Side-chain changes in a minibinder against a Pseudomonadota lysozyme

Target lysozyme: MDISKTGVQFIANYEGLRLKAYKAVPTEKYYTIGYGHYGADVKQNMTITKEKALSMFKSDLKGYVQAVNDAVKVPLNQNQFDALVSLCYNIGKNGLKTSSLVARLNKKDYTGAANEFLLWNKSGGKVYQGLVNRRTAERALFLKGAAKPVE

Starting 73-residue binder: QHFTDEQVVEMLALLMAQPAPRRRDVMRIAGGLPKVDHMAKLNAYEEIMEEPSPAERAEAARRILRRLLREAQ

Co-folded model of the target and the binder:
């Protein structure tokens, strides 16, 4: 599967947009632009449109799209797929791959997997409200239109 | 380019002292600390962002990231 245009926008809304190239710190090798695109292709004084920024962001998401396709062995609807790509982008590819969320999902426990999103909100026993909000939104996306009938 | 662990900590302290540090920039630069777990880096970002001023964020970044590096040894 691939992430939808709506899914790309869902993730982009968390990342902030810069239409002009910048360096995050002076010592970085490359410039950054758009929704966090960093690389040799970003030149000093470069500017882009929002449409180009979203296109670059979709391209930058390909590795996370692949990680979800590799980890999930059961049917997904588009909202479920997009929500998983969003989670993977935030918690990392290894975090998703080894998660109890994916383990439940691969047993066709879609409801249990949906609730597992809410568990990715803390470290060392401390709960972080920004992560709670993001996980709640991702779970809502996963459940949207979503009761998986039969395998 | 290769940076030492301490160079990366100072880069992150500099970034966290800006008015609105971007999570993606923070996480990209923190990728220069491969011994530190990804979720530990994300949680460090969230903890540092609780500090009320740029100077306090820079100090918290040094303190928290140096702790995580020691724990990762």
């Amino acid at each position: 599967m691939d992430i939808s245009k709506t899914g790309v926008q869902f993730i982009a809304n968390y990342e902030g947009l810069r239409l002009k190239a910048y360096k995050a710190v002076p010592t970085e090798k490359y410039y950054t632009i758009g929704y966090g695109h960093y690389g040799a292709d970003v030149k000093q004084n470069m500017t882009i449109t929002k449409e180009k920024a979203l296109s670059m962001f979709k391209s930058d998401l390909k590795g996370y799209v692949q990680a979800v396709n590799d980890a999930v062995k059961v049917p997904l609807n588009q909202n479920q797929f997009d929500a998983l790509v969003s989670l993977c982008y935030n918690i990392g590819k290894n975090g998703l791959k080894t998660s109890s969320l994916v383990a439940r999902l691969n047993k066709k426990d879609y409801t249990g997997a949906a609730n597992e999103f809410l568990l990715w909100n803390k470290s060392g026993g401390k709960v972080y409200q920004g992560l709670v909000n993001r996980r709640t939104a991702e779970r809502a996306l996963f459940l949207k239109g979503a009761a998986k009938p039969v395998e | 380019q290769h940076f030492t662990d301490e160079q990366v900590v100072e880069m992150l302290a500099l970034l966290m002292a800006q008015p609105a540090p971007r999570r993606r920039d923070v996480m990209r630069i923190a990728g220069g600390l491969p011994k530190v777990d990804h979720m530990a880096k994300l949680n460090a970002y969230e903890e540092i962002m609780e500090e009320p001023s740029p100077a306090e964020r820079a100090e918290a970044a040094r303190r928290i990231l140096r702790r995580l590096l020691r724990e990762a040894q």

The site included a target loop region from Gly16 to Tyr38, which met the binder's helix 1, helix 2 and the loop between them. Binder helix 3 lay along target Asn90 to Gly92 and Trp120 to Leu131. Every structure and binding verdict here came from prediction, not measurement. Each mutant was built on the incumbent, the best design up to that point, and compared with it.

Mutant 1. H38R and E46M, both in helix 3, were disfavored by the calculation. His38 had hydrogen-bonded to the backbone of target Asn90 and Ile91; arginine bonded to the Tyr89 backbone instead and left Ile91. Met46 kept the glutamate's contact with target Tyr128 but not with Leu131. Either loss could have mattered, and the starting design remained the incumbent.

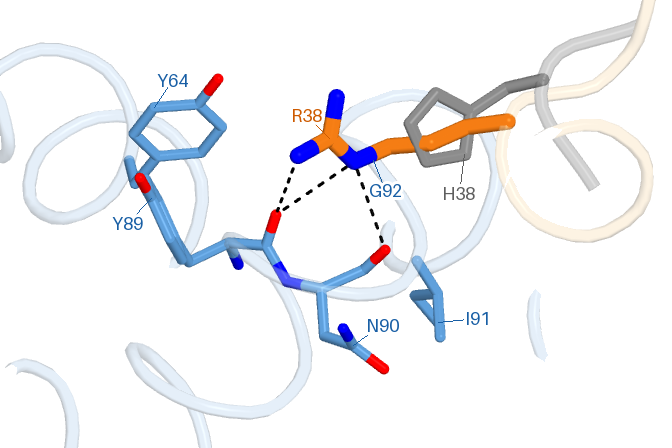
H38R beside target Tyr89, Asn90, Ile91 and Gly92, with the old side chain gray, the new one orange and target residues blue. In every panel, a dashed line is a polar contact in that particular model; a bond that most other predictions lack is treated as absent in the text.

Mutant 2. R23Q in helix 2, combined with H38R, left predicted binding about level and was not kept. Gln23 gave up a salt bridge to target Glu15, but removed a positive charge near target Arg134 and hydrogen-bonded to that residue and Asn90. This time Arg38 retained the contacts with target Asn90 and Ile91. Gains and losses may have cancelled.

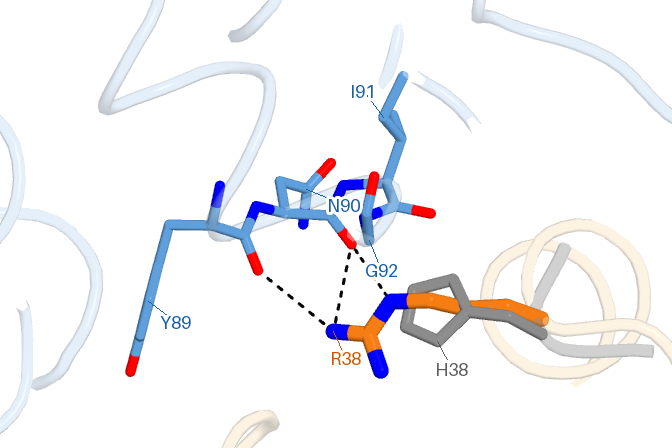
H38R with target Tyr89, Asn90, Ile91 and Gly92.

Mutant 3. N43T with E46M, both in helix 3, gave a better predicted binder and became the incumbent. Threonine preserved the asparagine's hydrogen bond to target Ser123 and its contact with Tyr128. Met46 lay across target Tyr128, Gly130 and Leu131, a largely nonpolar patch that plausibly suited it better than glutamate. Since E46M had also appeared in mutant 1, the credit belonged to the pair.

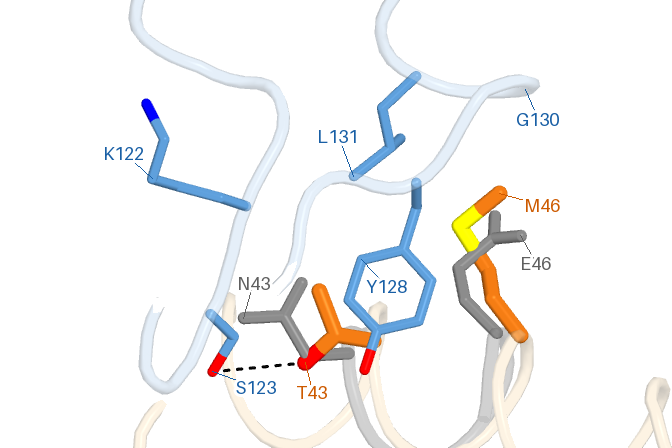
N43T and E46M with target Ser123, Tyr128, Gly130 and Leu131.

Mutant 4. R22M, in the loop before helix 2, and L42K in helix 3 were predicted to destabilize the complex severely. Methionine covered the same surface as Arg22 but could not replace its hydrogen bonds to target Tyr22 and the Gly16 and Gly34 backbones. Lys42 bonded to target Asn90, yet lost leucine's contact with Leu131 and brought a positive charge near Arg135. Both changes were plausible culprits.

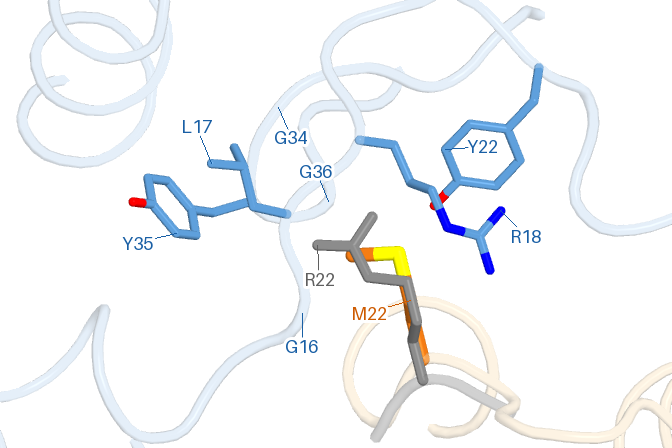
R22M with target Gly16, Arg18, Tyr22 and Gly34.

Mutant 5. The helix 3 pair H38Y and T43L was computed to be unfavorable. In the incumbent, His38 hydrogen-bonded along the target backbone from Asn90 to Gly92, whereas the larger tyrosine kept only the Asn90 bond. Leu43 still touched target Ser123 and Tyr128 but had no hydroxyl to bond with the serine.

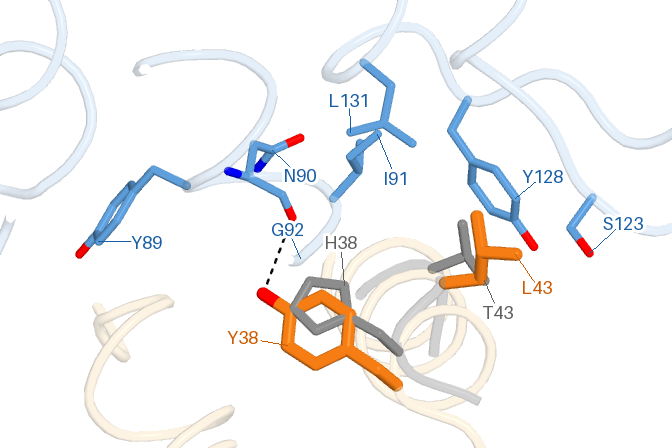
H38Y and T43L with target Asn90, Ile91, Gly92, Ser123 and Tyr128.

Mutant 6. F3M near the N-terminus, together with M46T in helix 3, made a much poorer predicted binder. Phe3 had only grazed target Thr27, and methionine found no lasting contact. The short Thr46 reached target Tyr128 but neither Gly130 nor Leu131. That lost coverage seemed the likelier cause, although binder Arg24 and His38 also lost hydrogen bonds to the target backbone.

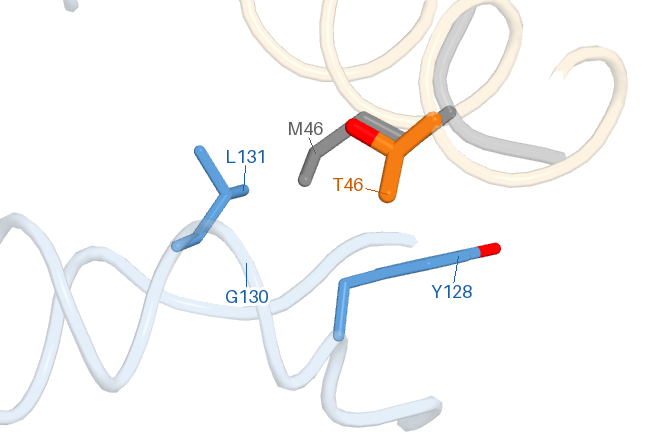
M46T with target Tyr128, Gly130 and Leu131.

Mutant 7. The calculation favored M11Q in helix 1 with V26F in helix 2, and both were carried forward. Met11 had merely brushed target Val25, Thr27 and Glu28, while glutamine's amide made a hydrogen bond to Thr27, a sensible fit for a polar edge. Binder position 26 had no persistent target contact before or after, so any contribution from it was presumably indirect.

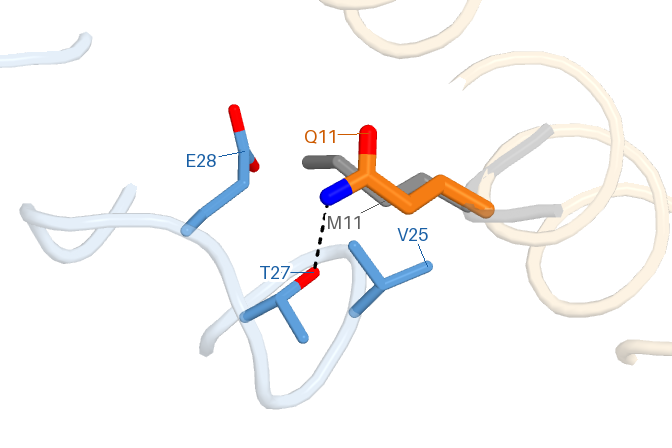
M11Q with target Val25, Thr27 and Glu28.

Mutant 8. L15Y in helix 1 and R22W in the following loop were predicted to destabilize the complex. Tyr15 added target Val25 to leucine's contact with Ala24. Trp22 rested against target Gly16, Leu17 and Arg18 but made none of arginine's hydrogen bonds. As in mutant 4, those bonds may have been worth more than relief from the like charge of target Arg18.

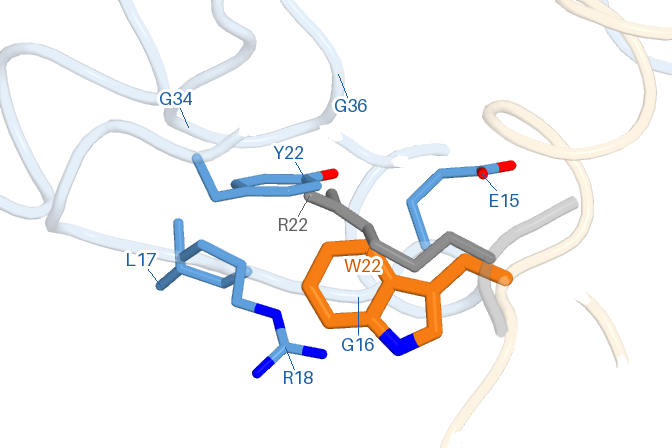
R22W with target Gly16, Leu17, Arg18, Tyr22 and Gly34.

Mutant 9. R28Y in helix 2 plus H38F in helix 3 was strongly disfavored by the calculation. The binder could not be placed reliably, so its new contacts were unknown. Arg28 had formed a salt bridge with target Glu28 and a hydrogen bond with Thr32. Tyrosine lacked the charge for that bridge, and phenylalanine lacked the ring nitrogens with which His38 had bonded to the target backbone.

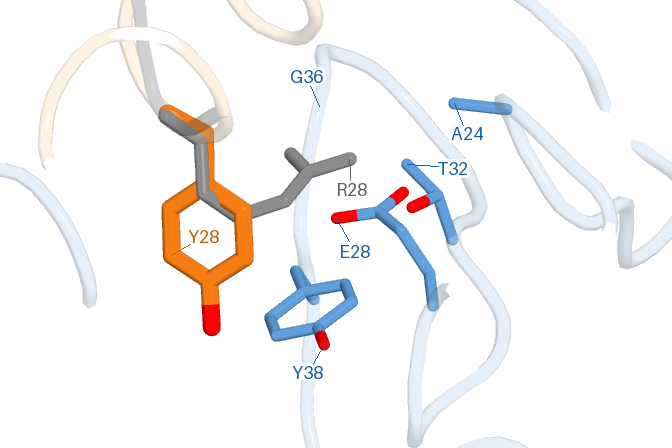
R28Y laid onto the earlier design's pose, with target Glu28, Thr32 and Tyr38.

Mutant 10. With R24S in helix 2 and T43I in helix 3, predicted binding hardly moved, and the incumbent stayed. Serine lost Arg24's salt bridge to target Asp60 and its hydrogen bonds to Gly36 and Tyr89. Ile43 still met target Ser123 and Tyr128, without the hydrogen bond. The contacts did not explain why these losses cost so little.

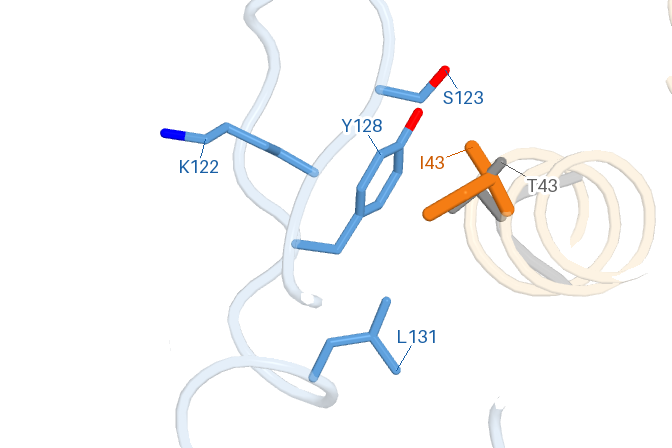
T43I with target Lys122, Ser123, Tyr128 and Leu131.

Mutant 11. D25Y in helix 2 and T43Y in helix 3 were computed to be highly unfavorable. Tyr25 kept aspartate's hydrogen bond to target Tyr22 and added contact with Thr32, while Tyr43 traded the Ser123 bond for one to the target Lys122 backbone. However, binder Arg22 lost its bonds to target Tyr22 and Gly34, suggesting that the added bulk disturbed existing interactions.

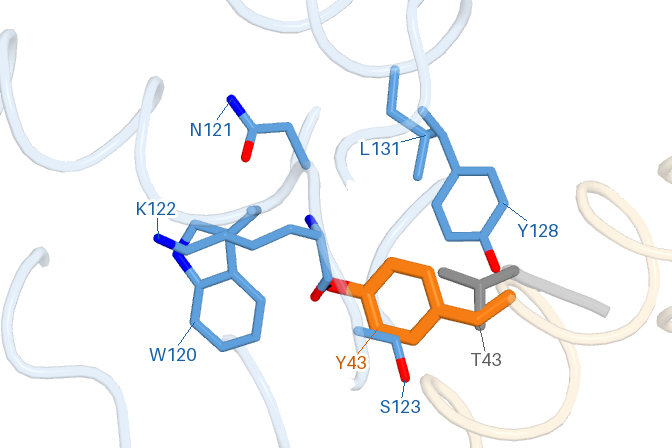
T43Y with target Lys122, Ser123, Tyr128 and Leu131.

Mutant 12. R24I in helix 2 with E50D in helix 3 was roughly neutral in the calculation and was not adopted. Isoleucine kept only Arg24's nonpolar contact with target Gly36, and the shorter Asp50 lost the salt bridge to target Lys126. Together with mutant 10, this suggested that Arg24 contributed less than its rich contacts implied.

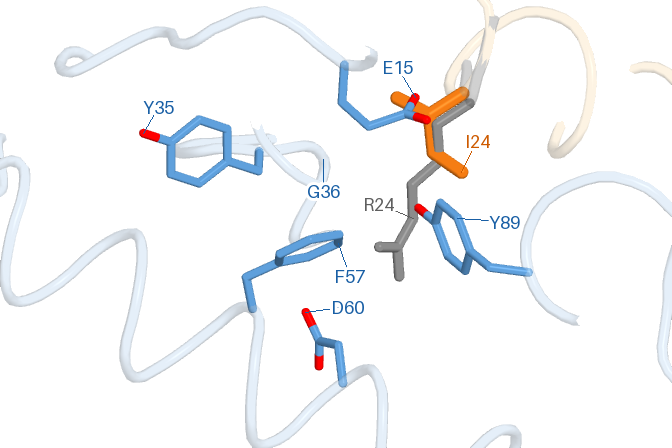
R24I with target Gly36, Asp60 and Tyr89.

Mutant 13. A far poorer predicted binder came from H38L and L42M in helix 3. Leu38 touched target Ile91 but could not make histidine's hydrogen bonds to the backbone there. Met42 met target Asn90 and Leu131 just as leucine had, while binder Met46 slipped off target Gly130. The clearest loss was at position 38, though its effect was not isolated.

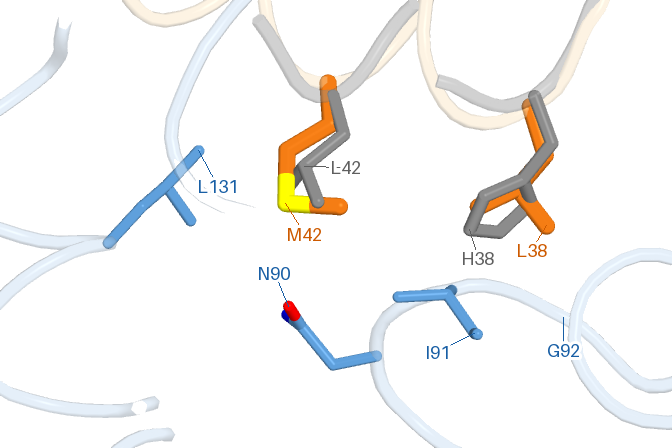
H38L and L42M with target Asn90, Ile91, Gly92 and Leu131.

Mutant 14. L14V in helix 1 and A40G in helix 3 made no clear difference to predicted binding and were set aside. The smaller Val14 still reached target Val25, and glycine, like alanine before it, only skimmed target Ser123.

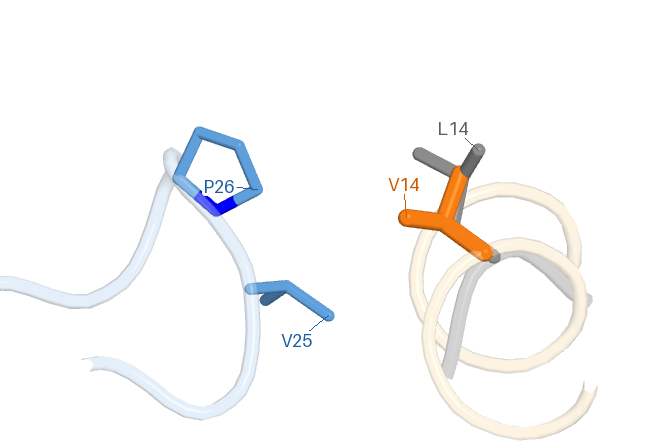
L14V with target Val25 and Pro26.

Mutant 15. The calculation disfavored D25E in helix 2 paired with E50S in helix 3. Glu25 reproduced aspartate's contacts with target Tyr22 and Ala24, and Ser50 lost the salt bridge to target Lys126. Mutant 12 had tolerated losing that bridge, so the longer Glu25 may have shifted its neighbors; binder Ile29 did lose contact with target Val25.

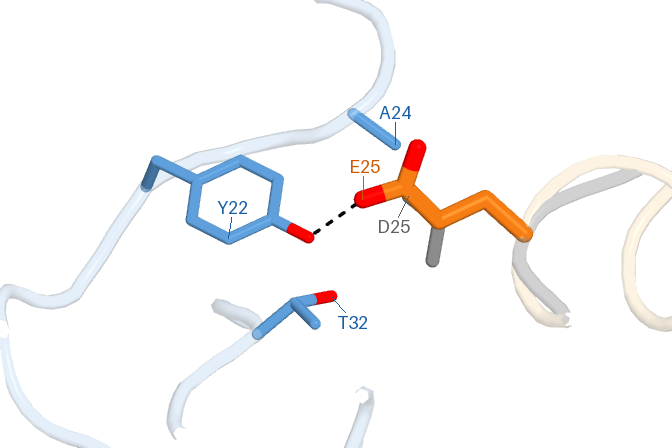
D25E with target Tyr22, Ala24 and Thr32.

Mutant 16. H38L and M39D, adjacent in helix 3, were computed to be unfavorable. Neither new residue held a lasting contact with the target. Histidine's bonds to the backbone were gone, as was Met39's contact with target Ile91 and Trp120, a hydrophobic surface that would be expected to suit a short, charged aspartate poorly.

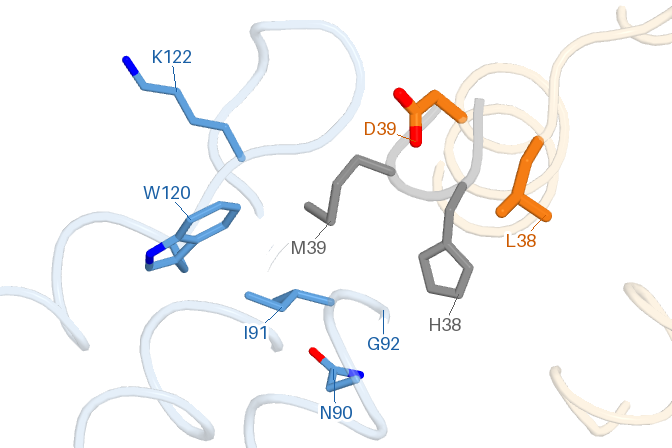
H38L and M39D with target Asn90, Ile91, Gly92 and Trp120.

Mutant 17. Predicted binding was essentially unchanged by L14I in helix 1 and E47R in helix 3, so the incumbent stood. Ile14 kept the contact with target Val25. Arg47 still leaned on target Tyr128, though it lost glutamate's hydrogen bond to it and sat near the positive Lys126. Neither drawback seemed to weigh much.

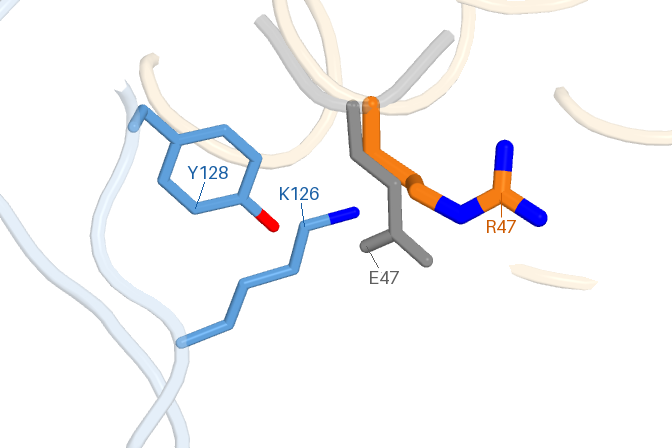
E47R with target Lys126 and Tyr128.

Mutant 18. Q18L, in the loop after helix 1, and L42Y in helix 3 were predicted to destabilize the complex greatly. Leu18 lost glutamine's hydrogen bond to the target Ala24 backbone. Tyr42 still met target Asn90 and Leu131, but binder His38 lost its bond to target Gly92 and binder Met46 left target Gly130, as if the larger ring had nudged helix 3.

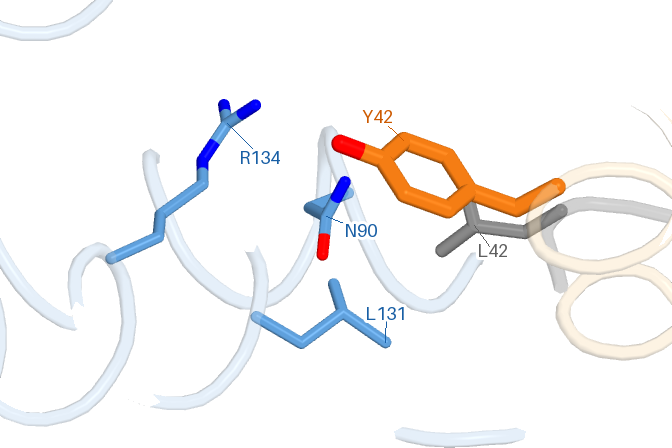
L42Y with target Asn90, Leu131 and Arg134.

The best design was mutant 7, a far better predicted binder than the start, with a confidently modelled interface. It carried M11Q, V26F, N43T and E46M.

Final sequence: QHFTDEQVVEQLALLMAQPAPRRRDFMRIAGGLPKVDHMAKLTAYMEIMEEPSPAERAEAARRILRRLLREAQ

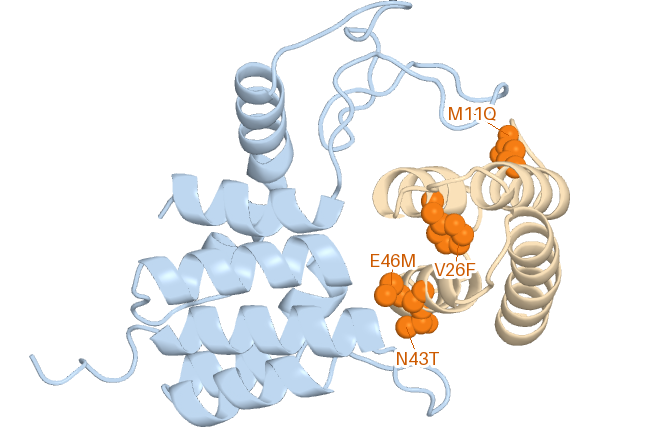
The final complex, with the target pale blue, the binder pale orange and side chains that differ from the start as orange spheres.

All changes came in pairs, so what this target wanted from each position was an inference. The predictions favored hydrogen-bonding side chains facing exposed target backbone: binder Arg22 at Gly16 and Gly34, His38 at Asn90 to Gly92, and probably Gln18 at Ala24. They also favored binder Gln11 beside target Thr27, Asp25 beside Tyr22 and, less certainly, Arg28 opposite Glu28.

Along helix 3, the predictions favored hydrophobic side chains of fitting size: binder Met39 against target Ile91 and Trp120, Leu42 against Leu131, and Met46 across Tyr128, Gly130 and Leu131. Threonine suited position 43, though isoleucine was tolerated. Binder positions 14, 24, 40 and 47 appeared more forgiving.

The calculation disfavored designs with hydrophobic or aromatic replacements for binder Arg22 or His38, tyrosine at 25, 42 or 43, a charge at 39 or 42, or a short side chain at 46.